# Side-chain replacements in a nanobody against an Enterococcus fructose transporter subunit

The target is PTS fructose transporter subunit IIB from Enterococcus.

Target sequence: MTKIVAVTACIAGIAHTYMAKANLEKFAKKKGLDIKVETQGAMGIENKLSISDVSEADVVIFAVDTNVSERGRFDGKPILTVGTSEVVKDGEETIDEAIALINK

Starting nanobody: QVQLQESGGGLVQPGGSLRLSCAASGFTFSDYAMSWVRQAPGEGREWVSSITSRGKNTYYADSVKGRFTIARDNVKNTLYLLMDSLKSDDTAVYYCARRSYTKVGKYDSWGQGTQVTVSS

Predicted structure:
């Protein structure tokens, strides 16, 4: 089964961070994909991805408007980087883009 | 039942153009990323182009970039491939394929194919 891990992070507002997370989860579920989403914000890292979560992932999504904390965890993985607003606006396209990184 | 039916192939001179169509039925077309894959005689299948389910992102093999355009019409449930500046190397059967999301690198439905022949 295809596994996705994601990080959402927004500069000022918390809402886009959680809305992006919700949209990624919704559209991954719709397409039968496994996903785990970590959020990074003013309250720190929530739902932090474990070493095994990242190791098992086929692709990483950074849905972010700022730098990802502890980015080294994801070295060597295919990474799609998009803004939080695009994921909120069109999470289904974001899932398709991530899948395109690992098969054409 | 899922059906994909290609049309628009034919014989064309080098430098010519063709538009391929793929009519989709039996599933919610707008929920699926779609691809064109071609197979020349005696060769394996070669990925040509892909388009996301909403059509906002498109991808092309290096061999066709700048010459081919993939498009979709989610109202008419139709996938297109606009082929310009055709070369003899483009001679192949062209297949419309529906993306599998549960198996990486797989398609779960294929059309019957349409022949494109580029001959001087």
């Amino acid at each position: 089964m295809t596994k996705i891990v994601a990080v959402t992070a927004c500069i000022a507002g918390i809402a886009h961070t959680y809305m992006a997370k919700a949209n990624l989860e919704k559209f991954a579920k719709k397409k039968g994909l496994d996903i785990k989403v970590e959020t990074q914000g003013a309250m720190g890292i929530e739902n932090k991805l474990s070493i095994s979560d990242v190791s098992e992932a086929d692709v990483v999504i950074f849905a972010v408007d700022t730098n990802v904390s502890e980015r080294g965890r994801f070295d060597g993985k295919p990474i799609l980087t998009v803004g939080t607003s695009e994921v909120v606006k069109d999470g289904e396209e974001t899932i398709d883009e991530a899948i395109a990184l690992i098969n054409k | 039942q899922v059906q994909l039916q290609e049309s628009g192939g034919g014989l064309v001179q080098p430098g010519g153009s063709l538009r391929l169509s793929c009519a989709a039925s039996g599933f919610t077309f707008s929920d699926y990323a779609m691809s064109w894959v071609r197979q020349a005689p005696g060769e394996g299948r070669e990925w040509v182009s892909s388009i996301t389910s909403r059509g906002k992102n498109t991808y092309y093999a290096d061999s066709v970039k700048g010459r081919f355009t993939i498009a979709r019409d989610n109202v008419k449930n139709t996938l297109y491939l606009l082929m310009d500046s055709l070369k003899s190397d483009d001679t192949a059967v062209y297949y419309c394929a529906r993306r599998s999301y549960t198996k990486v690198g797989k398609y779960d439905s294929w059309g019957q194919g349409t022949q494109v022949t580029v001959s001087s």

Every complex described here is a computed model, and every binding outcome is a prediction rather than a measurement.

Mutant 1. The first replacement is S53Y, and predicted binding worsens sharply against the starting design, which remains the incumbent, or best design so far. Binder Ser53, in CDR2, hydrogen-bonds to target Asp96 through both its side chain and its backbone. With tyrosine there is no reliable bound pose, perhaps because the ring cannot fit where the small serine sits.

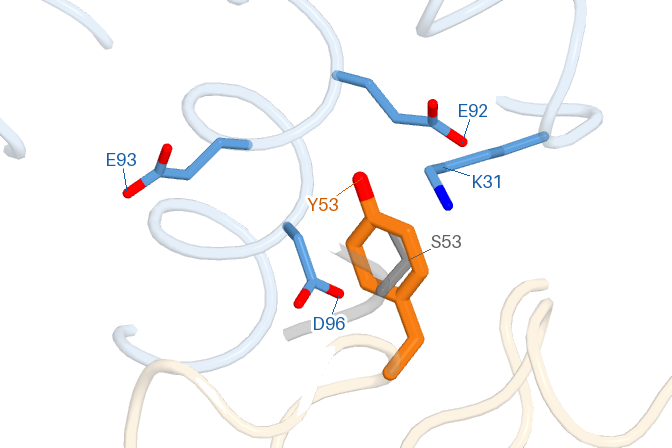
S53Y, with the old side chain in gray, the new one in orange, and target Lys31, Glu92, Glu93 and Asp96 in blue. The close-ups each come from a single predicted structure, whose polar contacts are dashed; some don't hold up in repeat predictions, and the text doesn't count them.

Mutant 2. The predicted verdict on T52K/V104L in the binder: much worse. Thr52 hydrogen-bonds to target Glu93 and rests against Asp96, while Val104 in CDR3 touches target Thr2, Ile102 and Asn103. The mutant cannot be placed with confidence, and the two replacements cannot be judged separately.

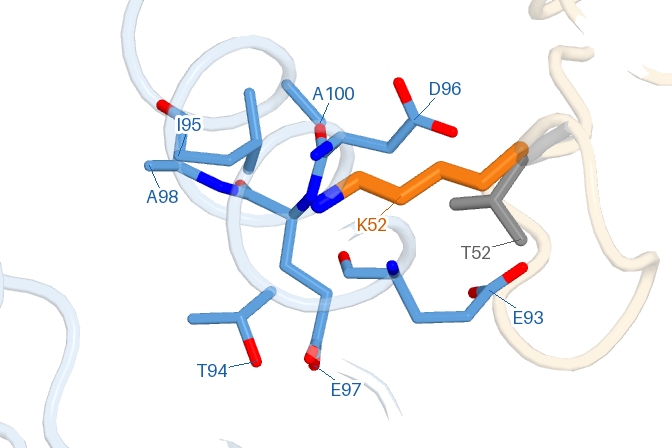
T52K, laid onto the incumbent's pose, near target Glu93, Asp96, Glu97 and Ala100.

Mutant 3. Looking at Y101F, the binding prediction is strongly unfavorable. Tyr101 in CDR3 lies against target Lys31 and Asp96 and hydrogen-bonds to both. Phenylalanine keeps the ring and drops only the hydroxyl, yet no dependable pose remains, which suggests that the hydroxyl helps anchor this loop.

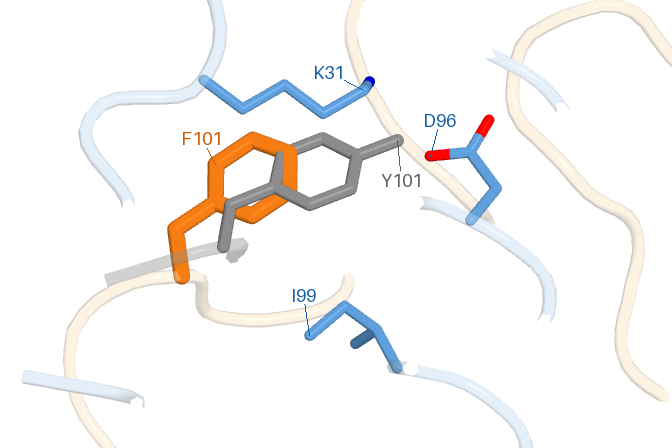
Y101F beside target Lys31, Asp96 and Ile99.

Mutant 4. The binder receives R54E, and the outcome is a steep decline in predicted binding. Arg54 in CDR2 forms a salt bridge with target Glu92 and also contacts Glu93. Glutamate would put a negative charge beside both acids, a likely reason that the model finds no convincing complex.

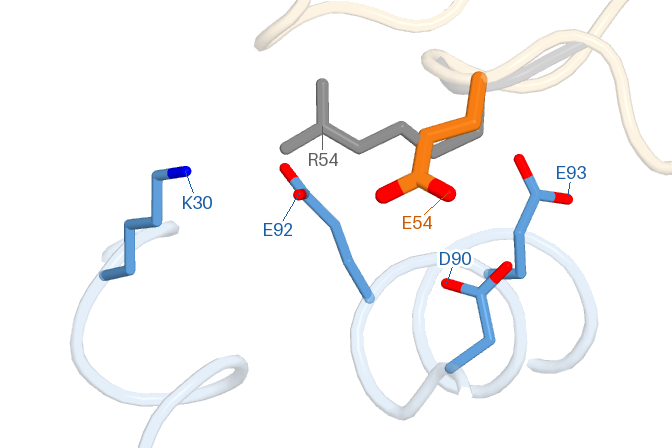
R54E, laid onto the incumbent's pose, with target Lys30, Asp90, Glu92 and Glu93.

Mutant 5. Relative to the incumbent, Y101D/V104I is predicted to make a far poorer binder. Aspartate removes the ring at binder position 101 and would bring a negative charge toward target Asp96, while isoleucine enlarges binder Val104 only modestly. The aspartate is the likelier cause, but the pose is uncertain and neither replacement is tested alone.

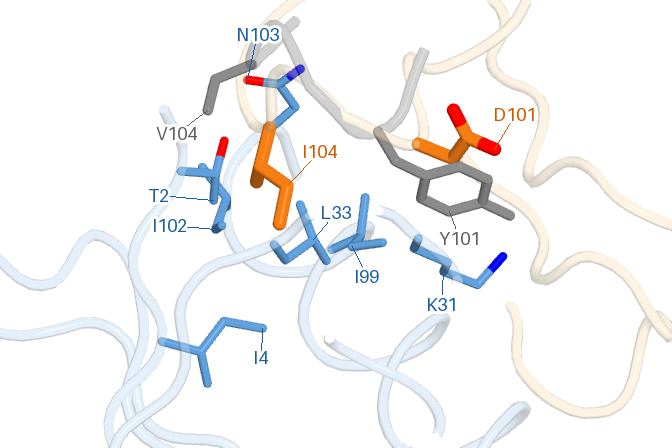
Y101D/V104I among target Thr2, Lys31, Leu33, Ile99, Ile102 and Asn103.

Mutant 6. A quick look at T52S: it seems to hurt predicted binding. Serine keeps a hydroxyl that could bond to target Glu93, but lacks threonine's methyl group. No trustworthy pose emerges, so it is only an inference that the methyl supports packing against target Glu93 and Asp96 or helps orient the hydroxyl.

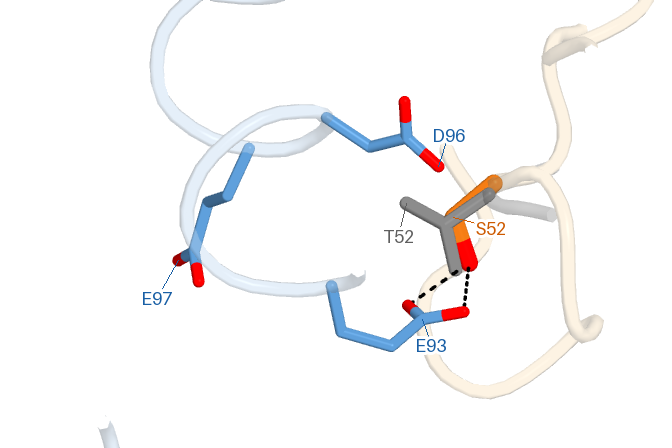
T52S next to target Glu93, Asp96 and Glu97.

Mutant 7. The replacement here is R54K, and predicted binding improves. Like arginine, lysine forms a salt bridge with target Glu92, contacts Glu93 and sits near the like-charged Lys30. Elsewhere, binder Arg99 gains a contact with target Ile99. These nearly identical contacts do not clearly explain the gain, though together with R54E the result suggests that positive charge suits this position. R54K is carried forward.

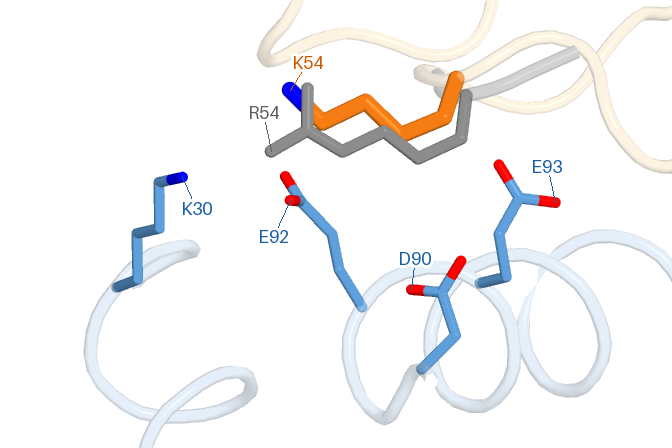
R54K with target Lys30, Asp90, Glu92 and Glu93.

Mutant 8. The predicted verdict on S53Y, now in the binder carrying Lys54: much worse. The serine that bonds to target Asp96 is gone, and again the complex has no reliable pose. Changing the neighboring residue apparently does not make room for a ring.

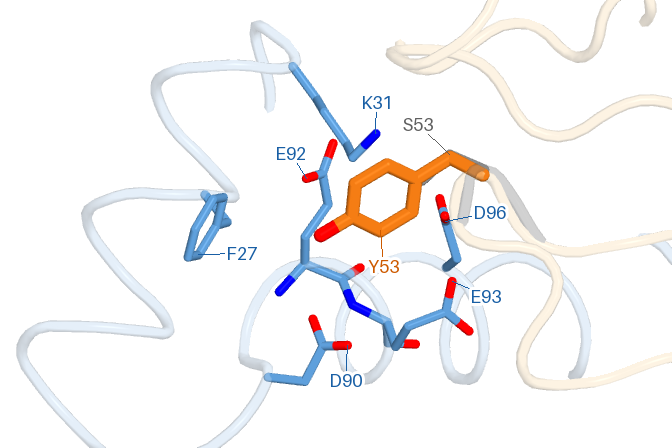
S53Y, laid onto the incumbent's pose, near target Phe27, Lys31, Glu92, Glu93 and Asp96.

Mutant 9. Looking at K103G, the binding prediction is neutral. Lys103 in CDR3 only grazes target Thr2, and glycine makes no lasting contact. This side chain seems to contribute little, and the incumbent keeps its lysine.

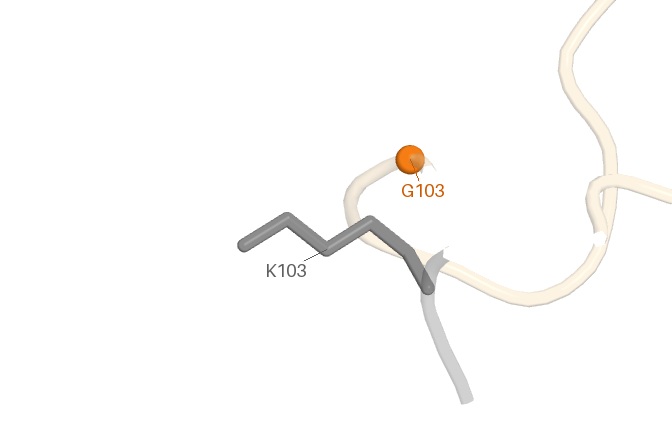
K103G, with the incumbent laid onto the mutant's pose and no target residue close enough to draw.

Mutant 10. The binder receives R99L, and the outcome is an improvement in predicted binding. Arg99 in CDR3 touches target Ile99 and Asn103 and hydrogen-bonds to the latter's backbone. Leucine gives up that bond but touches both residues and target Ala100 too, so a nonpolar side chain may better suit this stretch of helix. Hydrogen bonds also shift elsewhere: binder Tyr59 and Lys106 gain them to target Glu97 and Asn103, respectively, while binder Asn57 and Tyr101 lose theirs to target Glu97 and Lys31. R99L joins the incumbent.

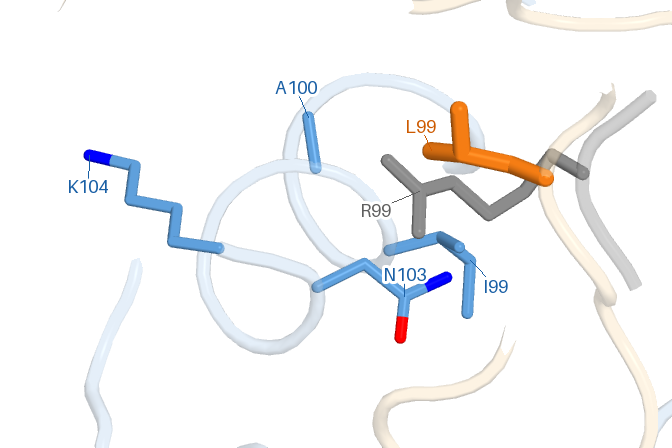
R99L against target Ile99, Ala100, Asn103 and Lys104.

Mutant 11. Relative to the incumbent, A33I/L99V is predicted to make a far better binder. Ala33 in CDR1 hardly reaches target Asp96, whereas isoleucine lies against both Asp96 and Ile99. At binder position 99, the shorter valine keeps target Asn103 but lets go of Ile99 and Ala100. Binder Tyr59 and Gly105 each lose a hydrogen bond. One side chain growing as the other shrinks may give a closer fit to the helix, although neither can be credited alone. Both are carried forward.

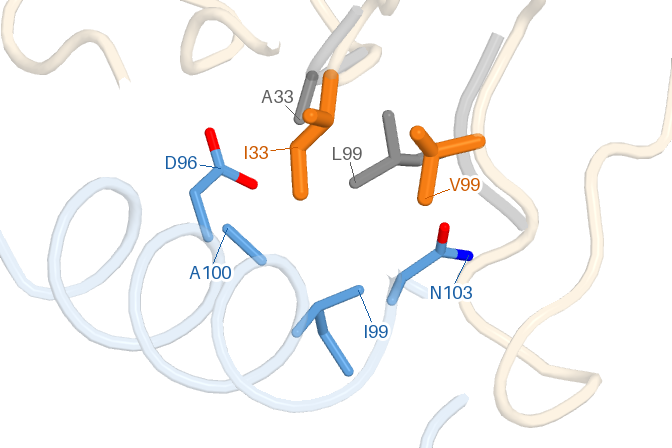
A33I/L99V with target Asp96, Ile99, Ala100 and Asn103.

Mutant 12. A quick look at N57S: it seems neutral for predicted binding. Serine preserves the side-chain and backbone hydrogen bonds that Asn57 in CDR2 makes to target Glu93, but no longer leans on Glu97. That packing appears dispensable, and the incumbent stays as it is.

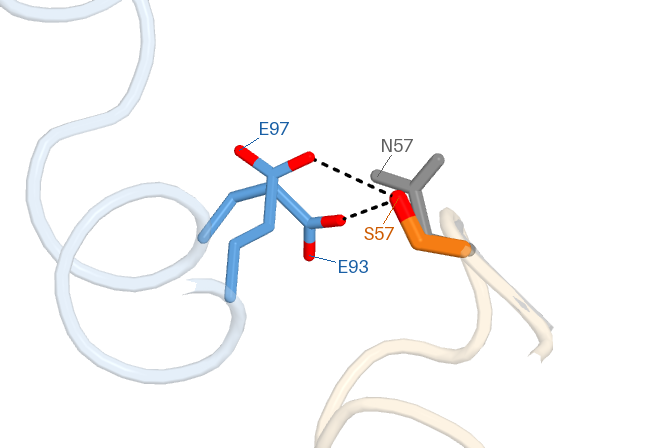
N57S beside target Glu93 and Glu97.

Mutant 13. This time the replacement is Y59F, and predicted binding holds. Tyr59 in CDR2 rests on target Ala100, and phenylalanine touches both Ala100 and Glu97. Binder Asn57 also gains packing against target Glu93. Unlike the hydroxyl of binder Tyr101, this one makes no hydrogen bond to the target in the incumbent, which may be why it is expendable. The replacement is not kept.

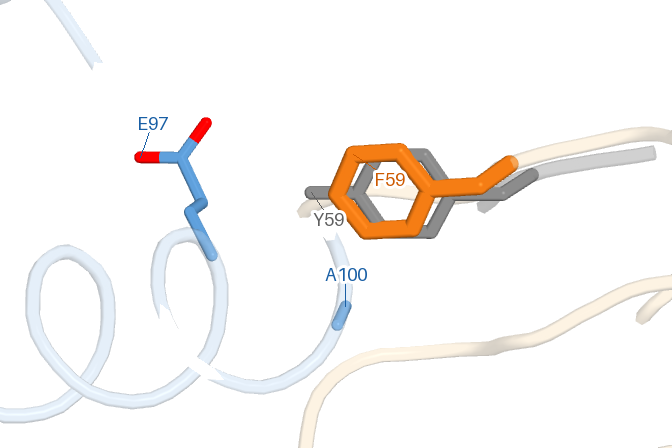
Y59F beside target Glu97 and Ala100.

Mutant 14. The predicted verdict on I33Y/V104F in the binder: much worse. Tyr33 still touches target Asp96 but trades Ile99 for Ala100. Binder Val104 packs against target Thr2 and Asp58, whereas phenylalanine lies against Asp58 and Ile102 and bonds to Thr2 through its backbone. Binder Tyr101 regains its hydrogen bond to target Lys31, so the contacts offer no simple explanation. Either ring may be too bulky, or losing target Ile99 may be costly.

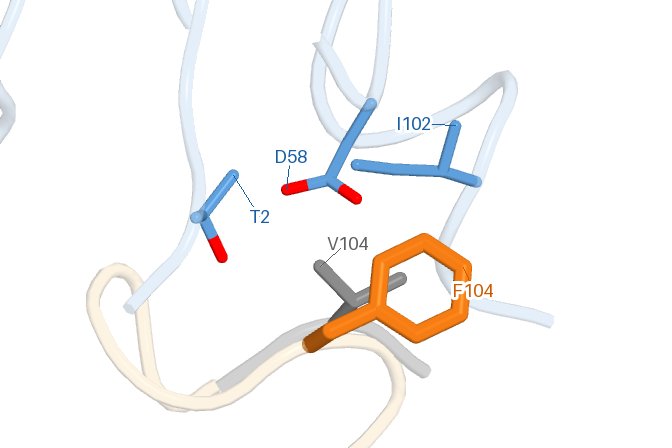
V104F with target Thr2, Asp58 and Ile102.

Mutant 15. Looking at K56R, the binding prediction is neutral. Arginine reproduces what Lys56 does in CDR2, forming a salt bridge with target Asp90 and lying against Glu93. Either long, positive side chain seems to serve, and lysine stays.

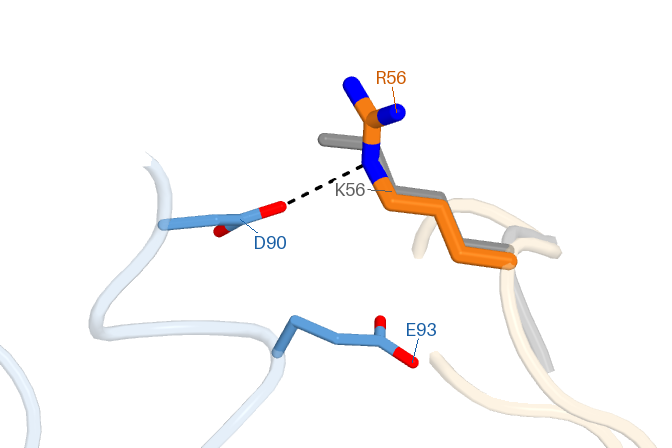
K56R near target Asp90 and Glu93.

Mutant 16. The binder receives Y101I, and the outcome is a large decline in predicted binding. Isoleucine keeps the backbone bond to target Thr2 and the packing against Lys31 and Leu33, but loses Ile99 and all contact with Asp96, including the hydrogen bond. The salt bridge from binder Asp31 to target Lys30 also disappears. As with Y101F, a nonpolar side chain appears insufficient without a hydroxyl that reaches target Asp96.

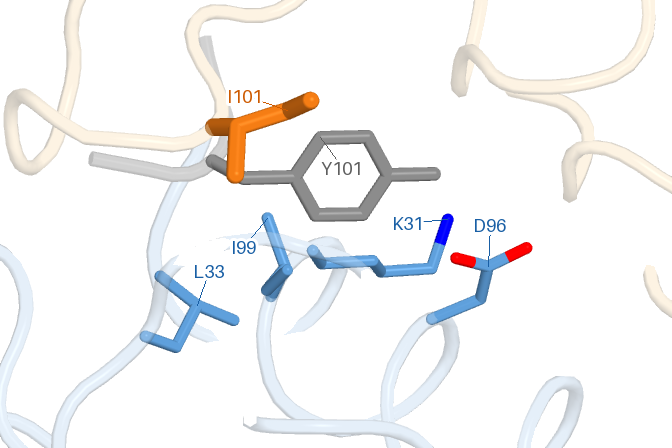
Y101I among target Lys31, Leu33, Asp96 and Ile99.

Mutant 17. Relative to the incumbent, T52N/S53N is predicted to make a far poorer binder. Binder Thr52 and Ser53 hydrogen-bond to target Glu93 and Asp96, respectively. Asparagine can form hydrogen bonds too, but no credible pose results. Its larger amide may not fit at one or both positions.

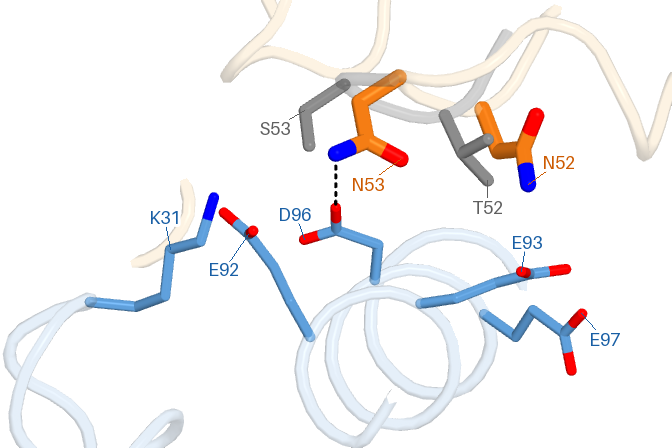
T52N/S53N with target Lys31, Glu92, Glu93, Asp96 and Glu97.

The best design overall is mutant 11, which carries A33I/R54K/R99V relative to the start and is predicted to bind far better than it.

Final sequence: QVQLQESGGGLVQPGGSLRLSCAASGFTFSDYIMSWVRQAPGEGREWVSSITSKGKNTYYADSVKGRFTIARDNVKNTLYLLMDSLKSDDTAVYYCARVSYTKVGKYDSWGQGTQVTVSS

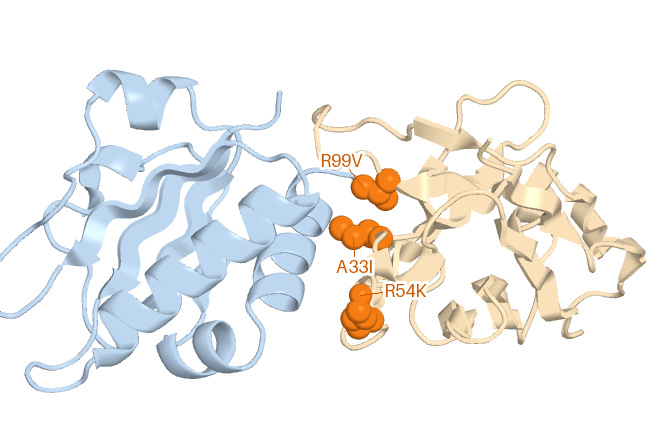
The whole final complex, with the target in pale blue, the binder in pale orange and the side chains of A33I/R54K/R99V as orange spheres.

The predictions favor a binder that meets the target's acidic patch with small hydroxyl groups and positive charges in CDR2. Binder Thr52 and Ser53 bond to target Glu93 and Asp96, while binder Lys54 and Lys56 pair with target Glu92 and Asp90. Lysine is preferred at position 54, and either lysine or arginine serves at 56. In CDR3, tyrosine is favored at 101, where it spans target Lys31, Leu33 and Ile99 and bonds to Asp96. Branched nonpolar side chains suit the helix around target Ile99 and Asn103, with binder Ile33 and Val99 the best pairing tried.

The binder tolerates serine at 57, phenylalanine at 59 and glycine at 103 with no predicted gain. The models argue against enlarging the pair at 52 and 53, trimming Thr52 to serine, placing a negative charge at 54, giving up Tyr101, or putting aromatic rings at 33 and 104 together.